# Side-chain edits in a minibinder designed against Rpo4

The target was DNA-directed RNA polymerase subunit Rpo4 from the TACK group.

Target sequence: MEKKIIKRPITMAEAKEILERINFEEADQIQKRTIDYLIKFTKIDSKKAQKIKERLIKEAELTEEEAIEVINIFPASIMELNTIIAGWKKIFSTEKKKLILNILKEEKSKGE

Starting binder sequence: GEERRFFSSIEMQALLHRRATLVREAERSGVDDVDGRRMVRALQRAVEEARSLDEAFEGIERVAREFIREAERRRQ

Structure prediction before any mutation:
């Protein structure tokens, strides 16, 4: 009953589901820090994350992997976003950076 | 690139999120655009040069603390 192993980036919502199966008492110190981060970070549901991903891809022209990375970190300022972009091989205008941040902000506030 | 094989995807995401949080703290402490650009490059380097996840976490904390302390010192 082995299943396909899919090598894709995952959202924090998917990671939270995985976390729910982990035996925390057997995790080493680094794994515990990572698990604690996942618990703390998963503040948006998977539906909202999916909507943000779709908008980032279509409106800001990010790849799926780039969009997921942005969602998972959820930057609030240009400087924070620049920490993410610094590892990419793309040049982003200030206008596009502001668009990305606005999409995150708008979708987070919906449904409240 | 090549350093991403060193950490798992989830652990890498946690590290990068902590890095962004430290930038937010630095902005609140008065790190300006010029020093902010320097800090971002130093944070990137700290992750790229780390040989373990512990080293990466320690490195980004050290970098951010140094910039925050300098910004706070200038406000005295």
């Amino acid at each position: 009953m082995e299943k396909k192993i899919i090598k894709r980036p995952i959202t924090m919502a998917e990671a939270k589901e995985i976390l729910e199966r982990i035996n925390f008492e057997e995790a080493d110190q680094i794994q515990k820090r990572t698990i604690d981060y996942l618990i703390k970070f998963t503040k948006i549901d998977s539906k909202k994350a999916q909507k943000i991903k779709e908008r980032l891809i279509k409106e800001a022209e990010l790849t799926e992997e780039e969009a997921i990375e942005v969602i998972n970190i959820f930057p609030a300022s240009i400087m924070e976003l620049n920490t993410i972009i610094a590892g990419w091989k793309k040049i982003f205008s200030t206008e596009k950076k502001k668009l990305i941040l606005n999409i995150l902000k708008e979708e987070k506030s919906k449904g409240e | 690139g090549e350093e991403r094989r060193f950490f798992s995807s989830i652990e890498m995401q946690a590290l990068l999120h902590r890095r962004a949080t430290l930038v937010r703290e630095a902005e609140r402490s008065g790190v300006d655009d010029v020093d902010g650009r320097r800090m971002v490059r130093a944070l990137q380097r700290a992750v790229e040069e780390a040989r373990s996840l512990d080293e990466a976490f320690e490195g980004i904390e050290r970098v951010a603390r140094e910039f925050i302390r300098e910004a706070e010192r200038r406000r005295q």

All structures and effects on binding described here were predicted by computation, and none was measured experimentally.

## Helix 2 and the C-terminal half of helix 1

In step 1, Q44→E in binder helix 2 was predicted to be deleterious. The glutamine had rested against target A86, whereas the glutamate only grazed A86 and G87, and binder L16 lost its contact with target I73. A carboxylate may be poorly compensated beside these small, uncharged residues. The starting design remained the running best.

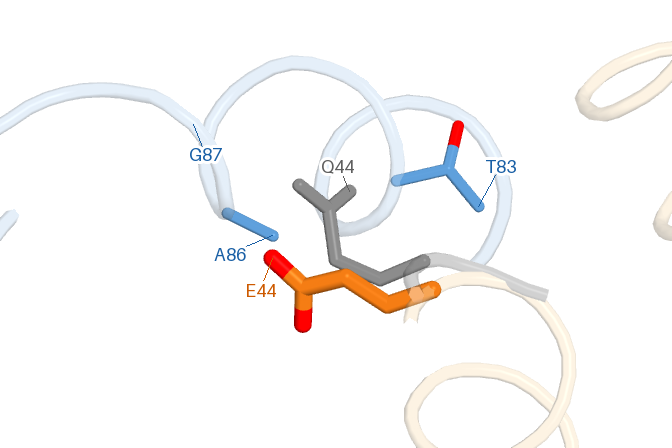
Binder Q44→E, with the old side chain in gray, the new one in orange, and target T83, A86 and G87 in blue. Only one of the repeated predictions is pictured each time, with dashes for its possible hydrogen bonds; the text follows the consensus of the predictions, so the two can differ.

Step 2, A20→H in binder helix 1, was predicted to be neutral and was not kept. Alanine had scarcely reached target I73, E80 and T83, while histidine lay against I73 and E80 and hydrogen-bonded to the latter. Binder F6, F7 and E11 gained contacts with target I18, I22 and I30, respectively, but binder L16 again left target I73. These changes may have offset one another.

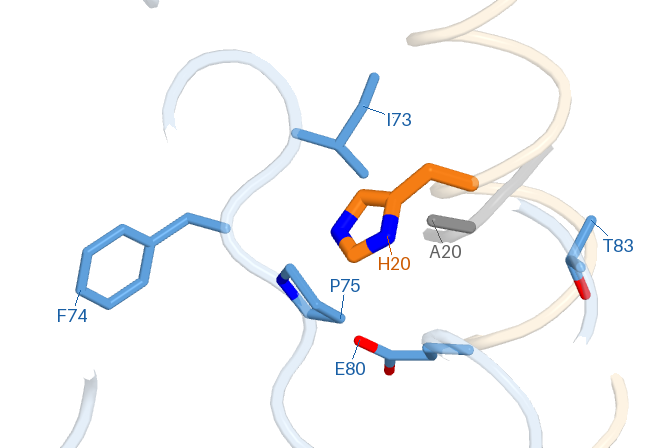
Binder A20→H beside target I73, E80 and T83.

Step 3 introduced E27→M in binder helix 1 and gave a large predicted loss. Although close to the like charge of target E80, the glutamate had hydrogen-bonded to target S77 and leaned on M79. With methionine, the binder could not be placed reliably. The polar bond to S77 may therefore have mattered more than any repulsion, and E27 was retained.

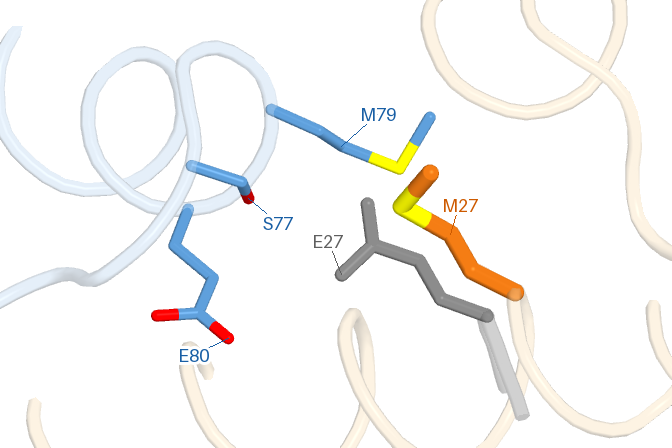
Binder E27→M near target S77, M79 and E80.

In step 4, R24→P, one turn earlier in the same helix, was strongly disfavored by the calculation and discarded. Arginine had lain against target E80 and formed a salt bridge with it; the proline variant yielded no dependable model of the complex. Proline lacks both the positive charge and the backbone amide hydrogen that a helix relies on, so either deficit could have contributed.

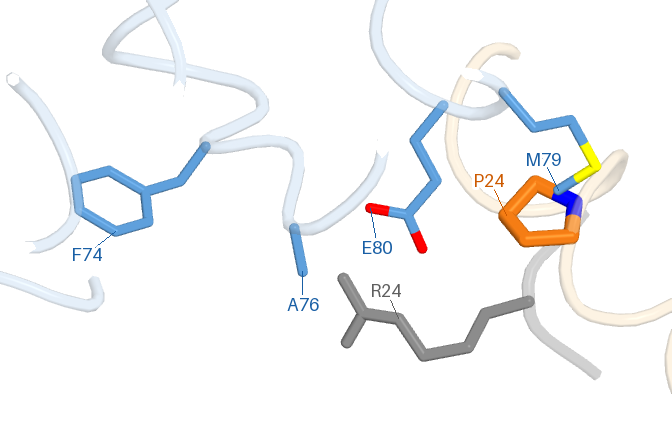
Binder R24→P with target F74, A76, M79 and E80.

## The N-terminal loop and helix 1

Step 5 combined I10→V and E11→L in binder helix 1, and predicted affinity was lower. Binder I10 had touched target A15, T34 and L38; the shorter valine kept T34 and L38 but no longer reached A15. Leucine met target T34 as the glutamate had. Reduced nonpolar packing was a plausible cause, although the edits were not separated. Neither was kept.

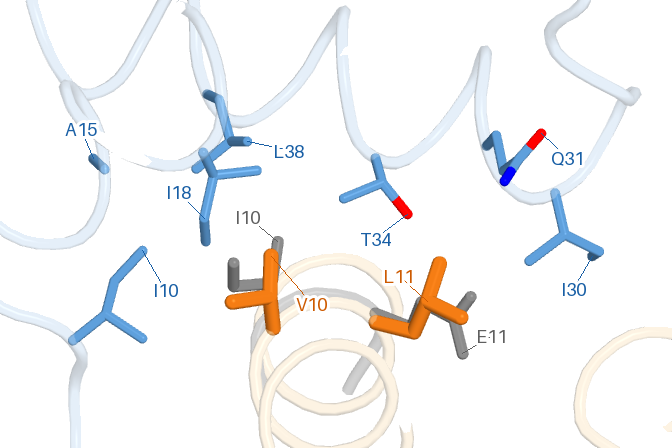
Binder I10→V and E11→L near target A15, I30, T34 and L38.

Step 6, E3→K in the binder's N-terminal loop, was predicted to be beneficial and became the running best. Neither side chain made a persistent contact with the target, but binder L16 gained packing against target T83 and I84. The charge reversal may have acted indirectly; the contacts did not show how.

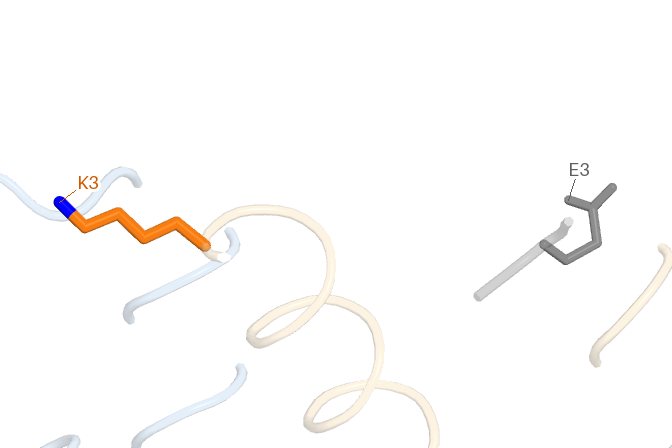
Binder E3→K, with the old binder superimposed on the new pose and no target residue near enough to draw.

In step 7, E11→K and L16→M in binder helix 1 gave a predicted loss and were dropped. Lysine only brushed target T34, against which the glutamate had packed. Leucine had been seated among target E69, I73, T83 and I84, whereas methionine retained only I73. Branched leucine appeared to fill this site better than a flexible, unbranched chain, though the lysine could also have contributed.

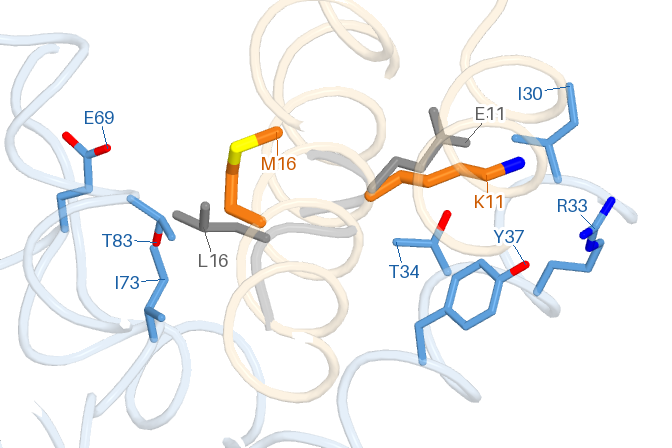
Binder E11→K and L16→M with target T34, E69, I73 and T83.

Step 8 paired L16→R with R19→L in binder helix 1, and the calculation strongly disfavored the pair. L16 had occupied the largely nonpolar site around target I73 and I84, and R19 had rested on target T83. No reliable bound arrangement emerged afterward. Burying a charge at position 16 was a possible cause that could not be distinguished from the loss of R19. Both edits were rejected.

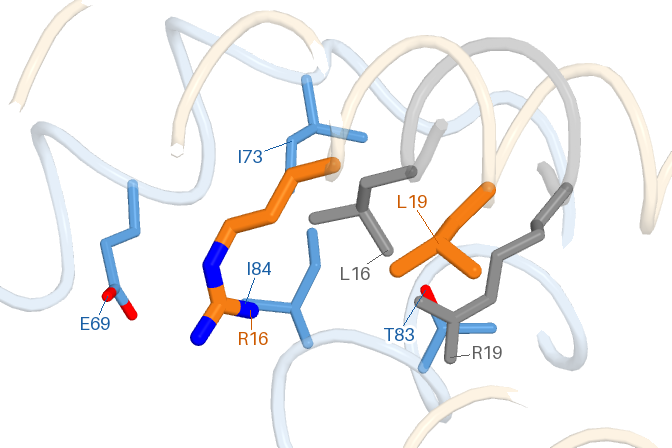
Binder L16→R and R19→L beside target E69, I73, T83 and I84.

In step 9, Q13→I and E27→L in binder helix 1 were predicted to be strongly deleterious and were not adopted. Q13 had hydrogen-bonded to target N72, and E27 to target S77. Neither nonpolar replacement could make such a bond, and the binder's placement became uncertain. Together with step 3, this suggested that position 27 tolerated hydrophobic residues poorly, while the effect of I13 remained unresolved.

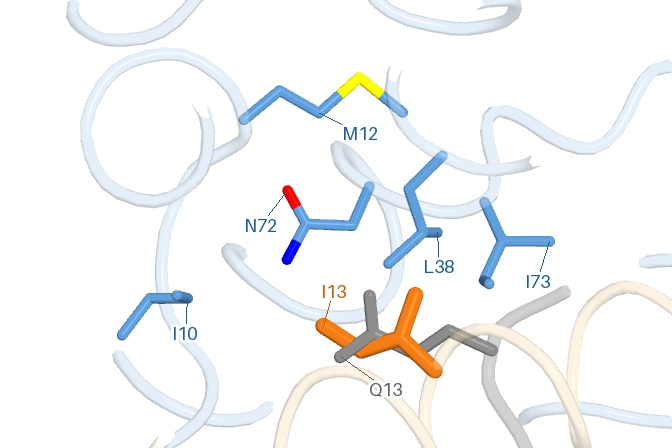
Binder Q13→I near target M12, L38, N72 and I73.

## The target-facing sides of helices 1 and 2

Step 10 made A20→V in binder helix 1 and Q44→Y in helix 2. Predicted affinity was higher, and both entered the running best. Valine packed against target I73, E80 and T83, which alanine had hardly reached, and tyrosine covered target G87 as well as A86. The binder shifted: its V40 gained target N82, its Q13 lost the hydrogen bond to target N72, and its F57 left target Y37. Valine may have filled a gap more neatly than the histidine of step 2, and an aromatic ring may have suited the A86–G87 surface better than glutamine or glutamate. Neither edit could be credited alone.

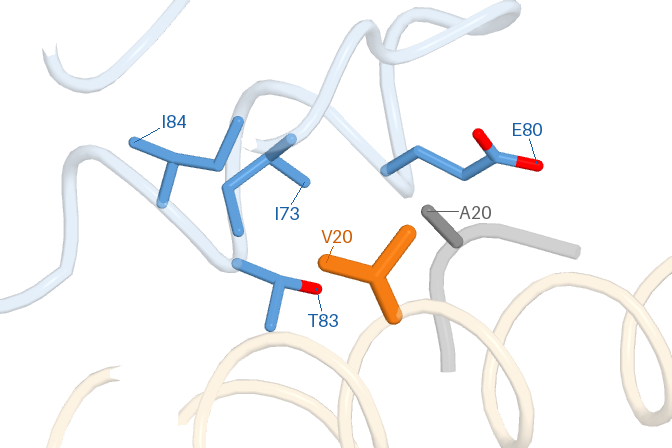
Binder A20→V among target I73, E80, T83 and I84.

In step 11, R18→I in binder helix 1 and G36→V in helix 2 produced a large predicted loss. R18 had made only marginal contact with target Y37, as had G36 with target M79. In the repositioned complex, binder I18 met target L19, and binder V36 and R37 met target M79. These added contacts did not explain the loss, and the running best was unchanged.

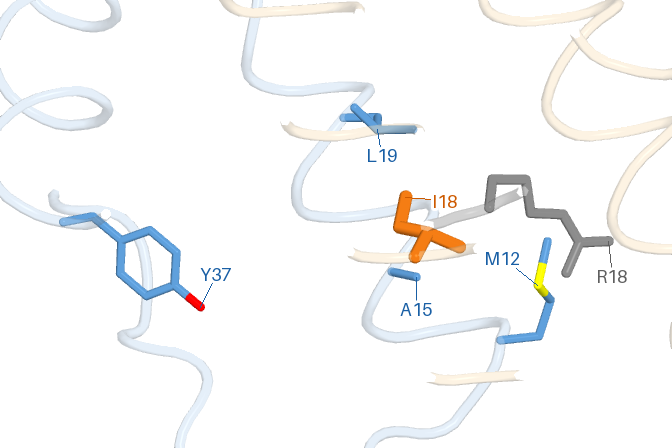
Binder R18→I with target M12, A15, L19 and Y37.

Step 12 combined A14→L and R24→L in binder helix 1, and predicted affinity was much lower. Position 14 went from touching target T34 and L38 to touching R33, T34 and Y37. L24 still lay against target E80 but could not form the salt bridge. As the binder moved, its E27 lost the hydrogen bond to target S77, and its L16 and V23 left target T83 and E80, respectively. New hydrogen bonds from binder Q13 to target N72, and from binder Y44 to the target backbone at T83 and G87, evidently did not compensate. As in step 4, the missing salt bridge was a plausible cause, though not an isolated one. The pair was discarded.

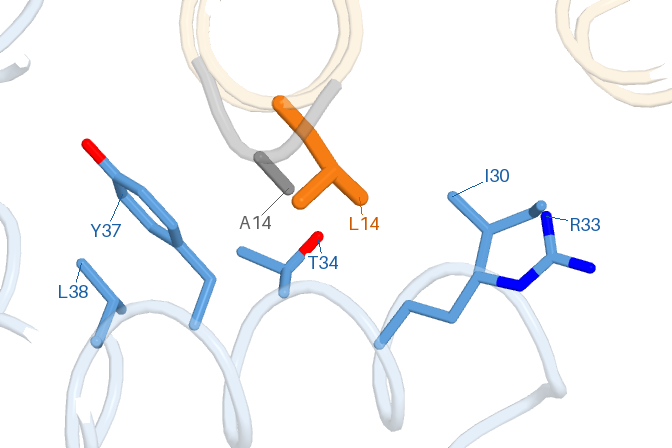
Binder A14→L beside target R33, T34, Y37 and L38.

Step 13, A14→F alone in binder helix 1, was predicted to be neutral and left the running best in place. Like leucine, phenylalanine reached target R33, T34 and Y37 instead of T34 and L38. The pose changed, and binder E11 picked up target I30. Position 14 thus appeared to accept bulk without benefiting from it, which pointed toward R24→L as the costlier edit in step 12.

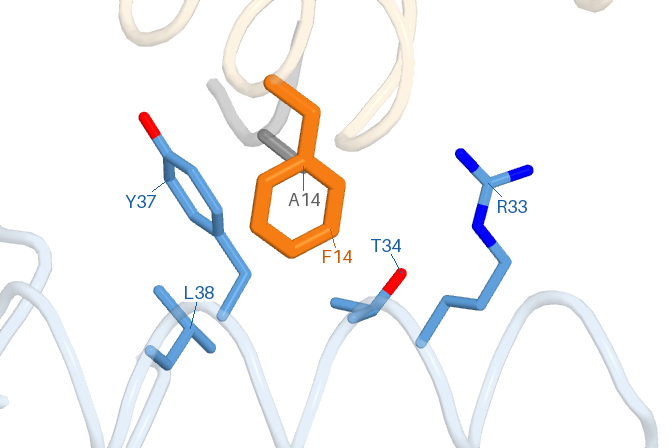
Binder A14→F beside target R33, T34, Y37 and L38.

In step 14, A14→F together with V40→I in binder helix 2 was favored by the calculation, and both were carried forward. F14 now lay against target T34, Y37 and L38, while I40 kept valine's partners, target N82 and T83. The binder resettled so that its V20 reached target I84, its V23 exchanged target E80 for T83, and its Y44 hydrogen-bonded to the T83 backbone, although its L16 left T83. Comparison with step 13 implicated V40→I, at least in the presence of F14. The slightly larger side chain may have improved the fit around T83.

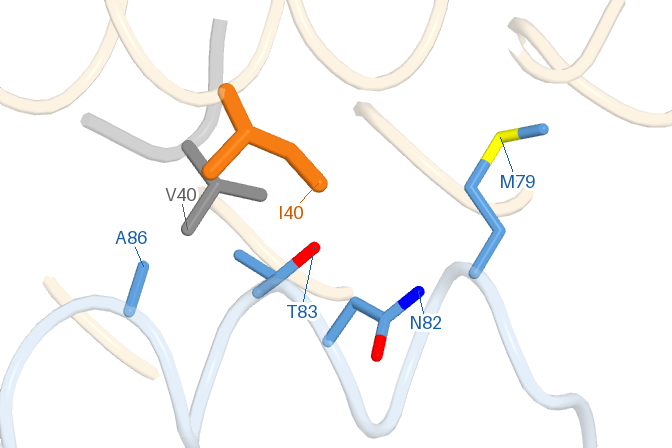
Binder V40→I near target M79, N82, T83 and A86.

## Central helix 1 and the starts of helices 2 and 3

Step 15 introduced Q13→M in binder helix 1 and D33→E in helix 2, with essentially no change in predicted affinity. The glutamine had by then only skimmed target N72 and I73; methionine, in a shifted pose, packed against target M12 and N72. Either acid at position 33 scarcely reached target M79. The extra packing brought no evident net benefit, and neither edit was kept.

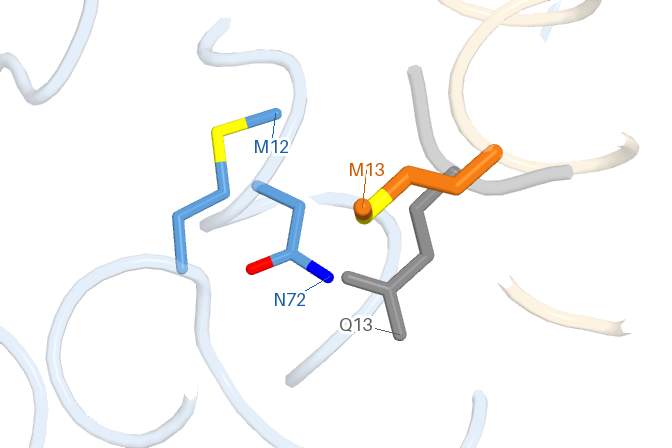
Binder Q13→M with target M12 and N72.

In step 16, R18→K in binder helix 1 was neither favored nor disfavored and was not retained. The binder moved, but neither side chain held a lasting contact with the target. This was consistent with a charge-preserving exchange outside the main interface.

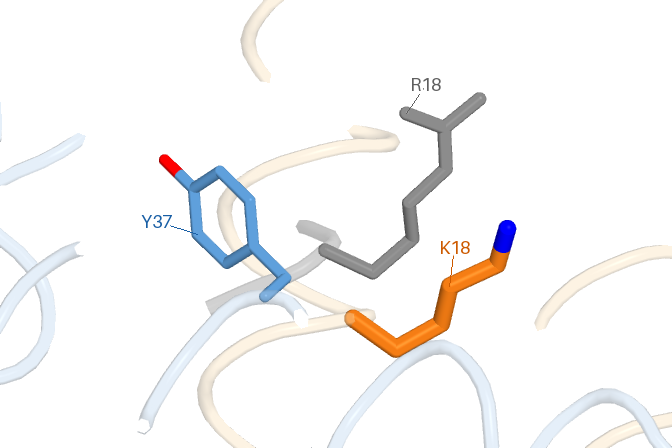
Binder R18→K with target Y37.

Step 17, L53→M in binder helix 3, was predicted to be neutral. Leucine had no stable target contact in the running best, whereas methionine reached target I30. This peripheral contact by a flexible side chain apparently added little, and leucine stayed.

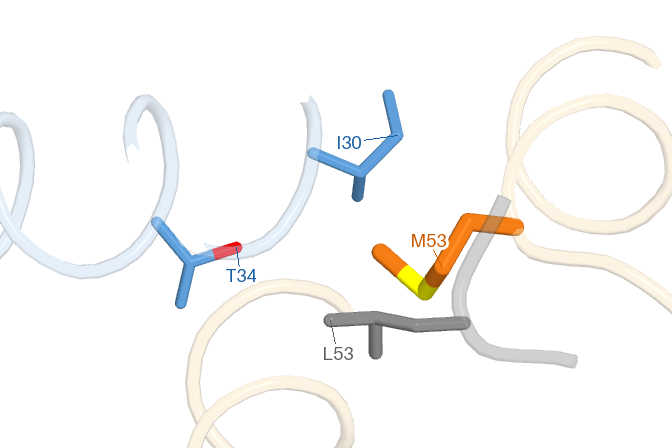
Binder L53→M near target I30 and T34.

Step 18 paired F14→V in binder helix 1 with D54→M in helix 3 and gave no clear predicted gain or loss. Valine gave up the ring's packing against target T34, Y37 and L38 and merely grazed target I10. Position 54 had no persistent target contact before or after. The pose shifted, and binder V23 regained target E80. The aromatic ring seemed dispensable in this combination, but the running best was not replaced.

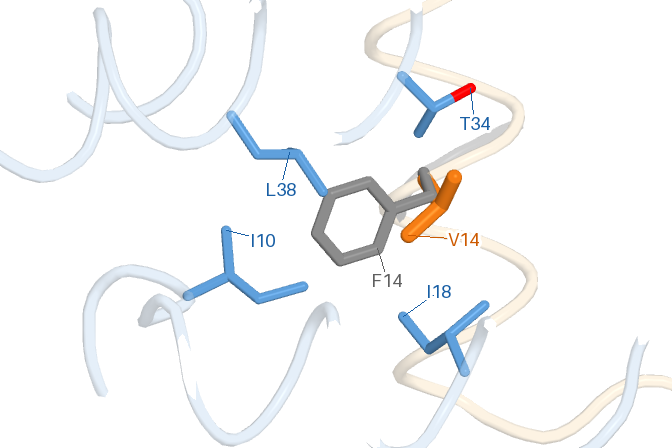
Binder F14→V, with the old binder superimposed on the new pose, near target I10, I18, T34 and L38.

In step 19, L16→F in binder helix 1 and D33→E in helix 2 led to a large predicted loss and were rejected. Leucine had contacted target E69, I73 and I84; in the altered pose, phenylalanine retained only I73. Position 33 remained at the fringe of target M79. Because D33→E had been part of a neutral pair in step 15, the likelier cause was a ring too bulky for the leucine site.

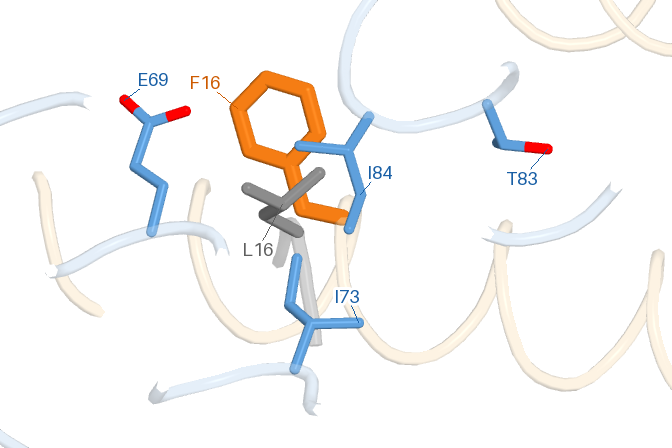
Binder L16→F among target E69, I73, T83 and I84.

## The interface as a whole

The best design overall came from step 14 and carried E3→K, A14→F, A20→V, V40→I and Q44→Y. Its predicted affinity was much higher than that of the starting binder, and its interface was modelled with confidence.

Final binder sequence: GEKRRFFSSIEMQFLLHRRVTLVREAERSGVDDVDGRRMIRALYRAVEEARSLDEAFEGIERVAREFIREAERRRQ

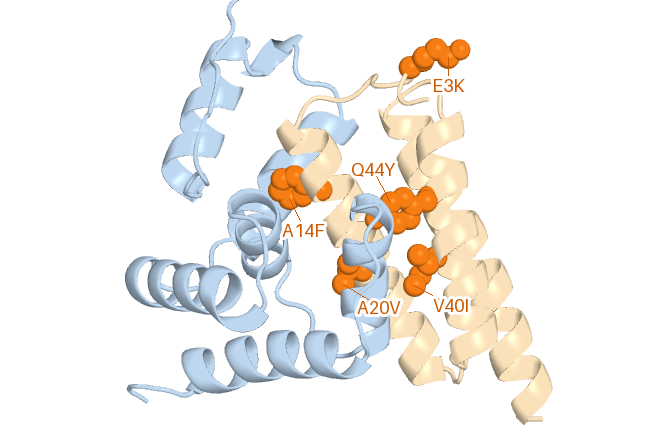
The final complex, with the target in pale blue, the binder in pale orange, and side chains that differ from the start as orange spheres.

The predictions favored closely fitted aliphatic side chains over target I73 and the M79–I84 stretch: leucine at binder position 16, valine at 20 and 23, and isoleucine at 40. Binder Y44, introduced together with V20, extended this surface over target A86 and G87 and hydrogen-bonded to the backbone of T83 and G87. Binder H17 bridged target F41 and I73, though it, like V23, was never varied. Beside this packing, the favored designs kept binder R24 for its salt bridge to target E80, and binder E27 for its hydrogen bond to target S77. Lysine was preferred to glutamate at binder position 3 without any steady contact, and position 14 tolerated both small and large nonpolar residues.

The calculations disfavored designs with methionine, arginine or phenylalanine at binder position 16, proline or leucine at 24, methionine or leucine at 27, or glutamate at 44, although several of these were tested only in pairs. The combinations I10→V with E11→L, and R18→I with G36→V, were also disfavored. Added hydrophobic contact at the margins brought no predicted gain, so the predictions supported refining the fit around target I73 and T83 while preserving the polar contacts to S77 and E80.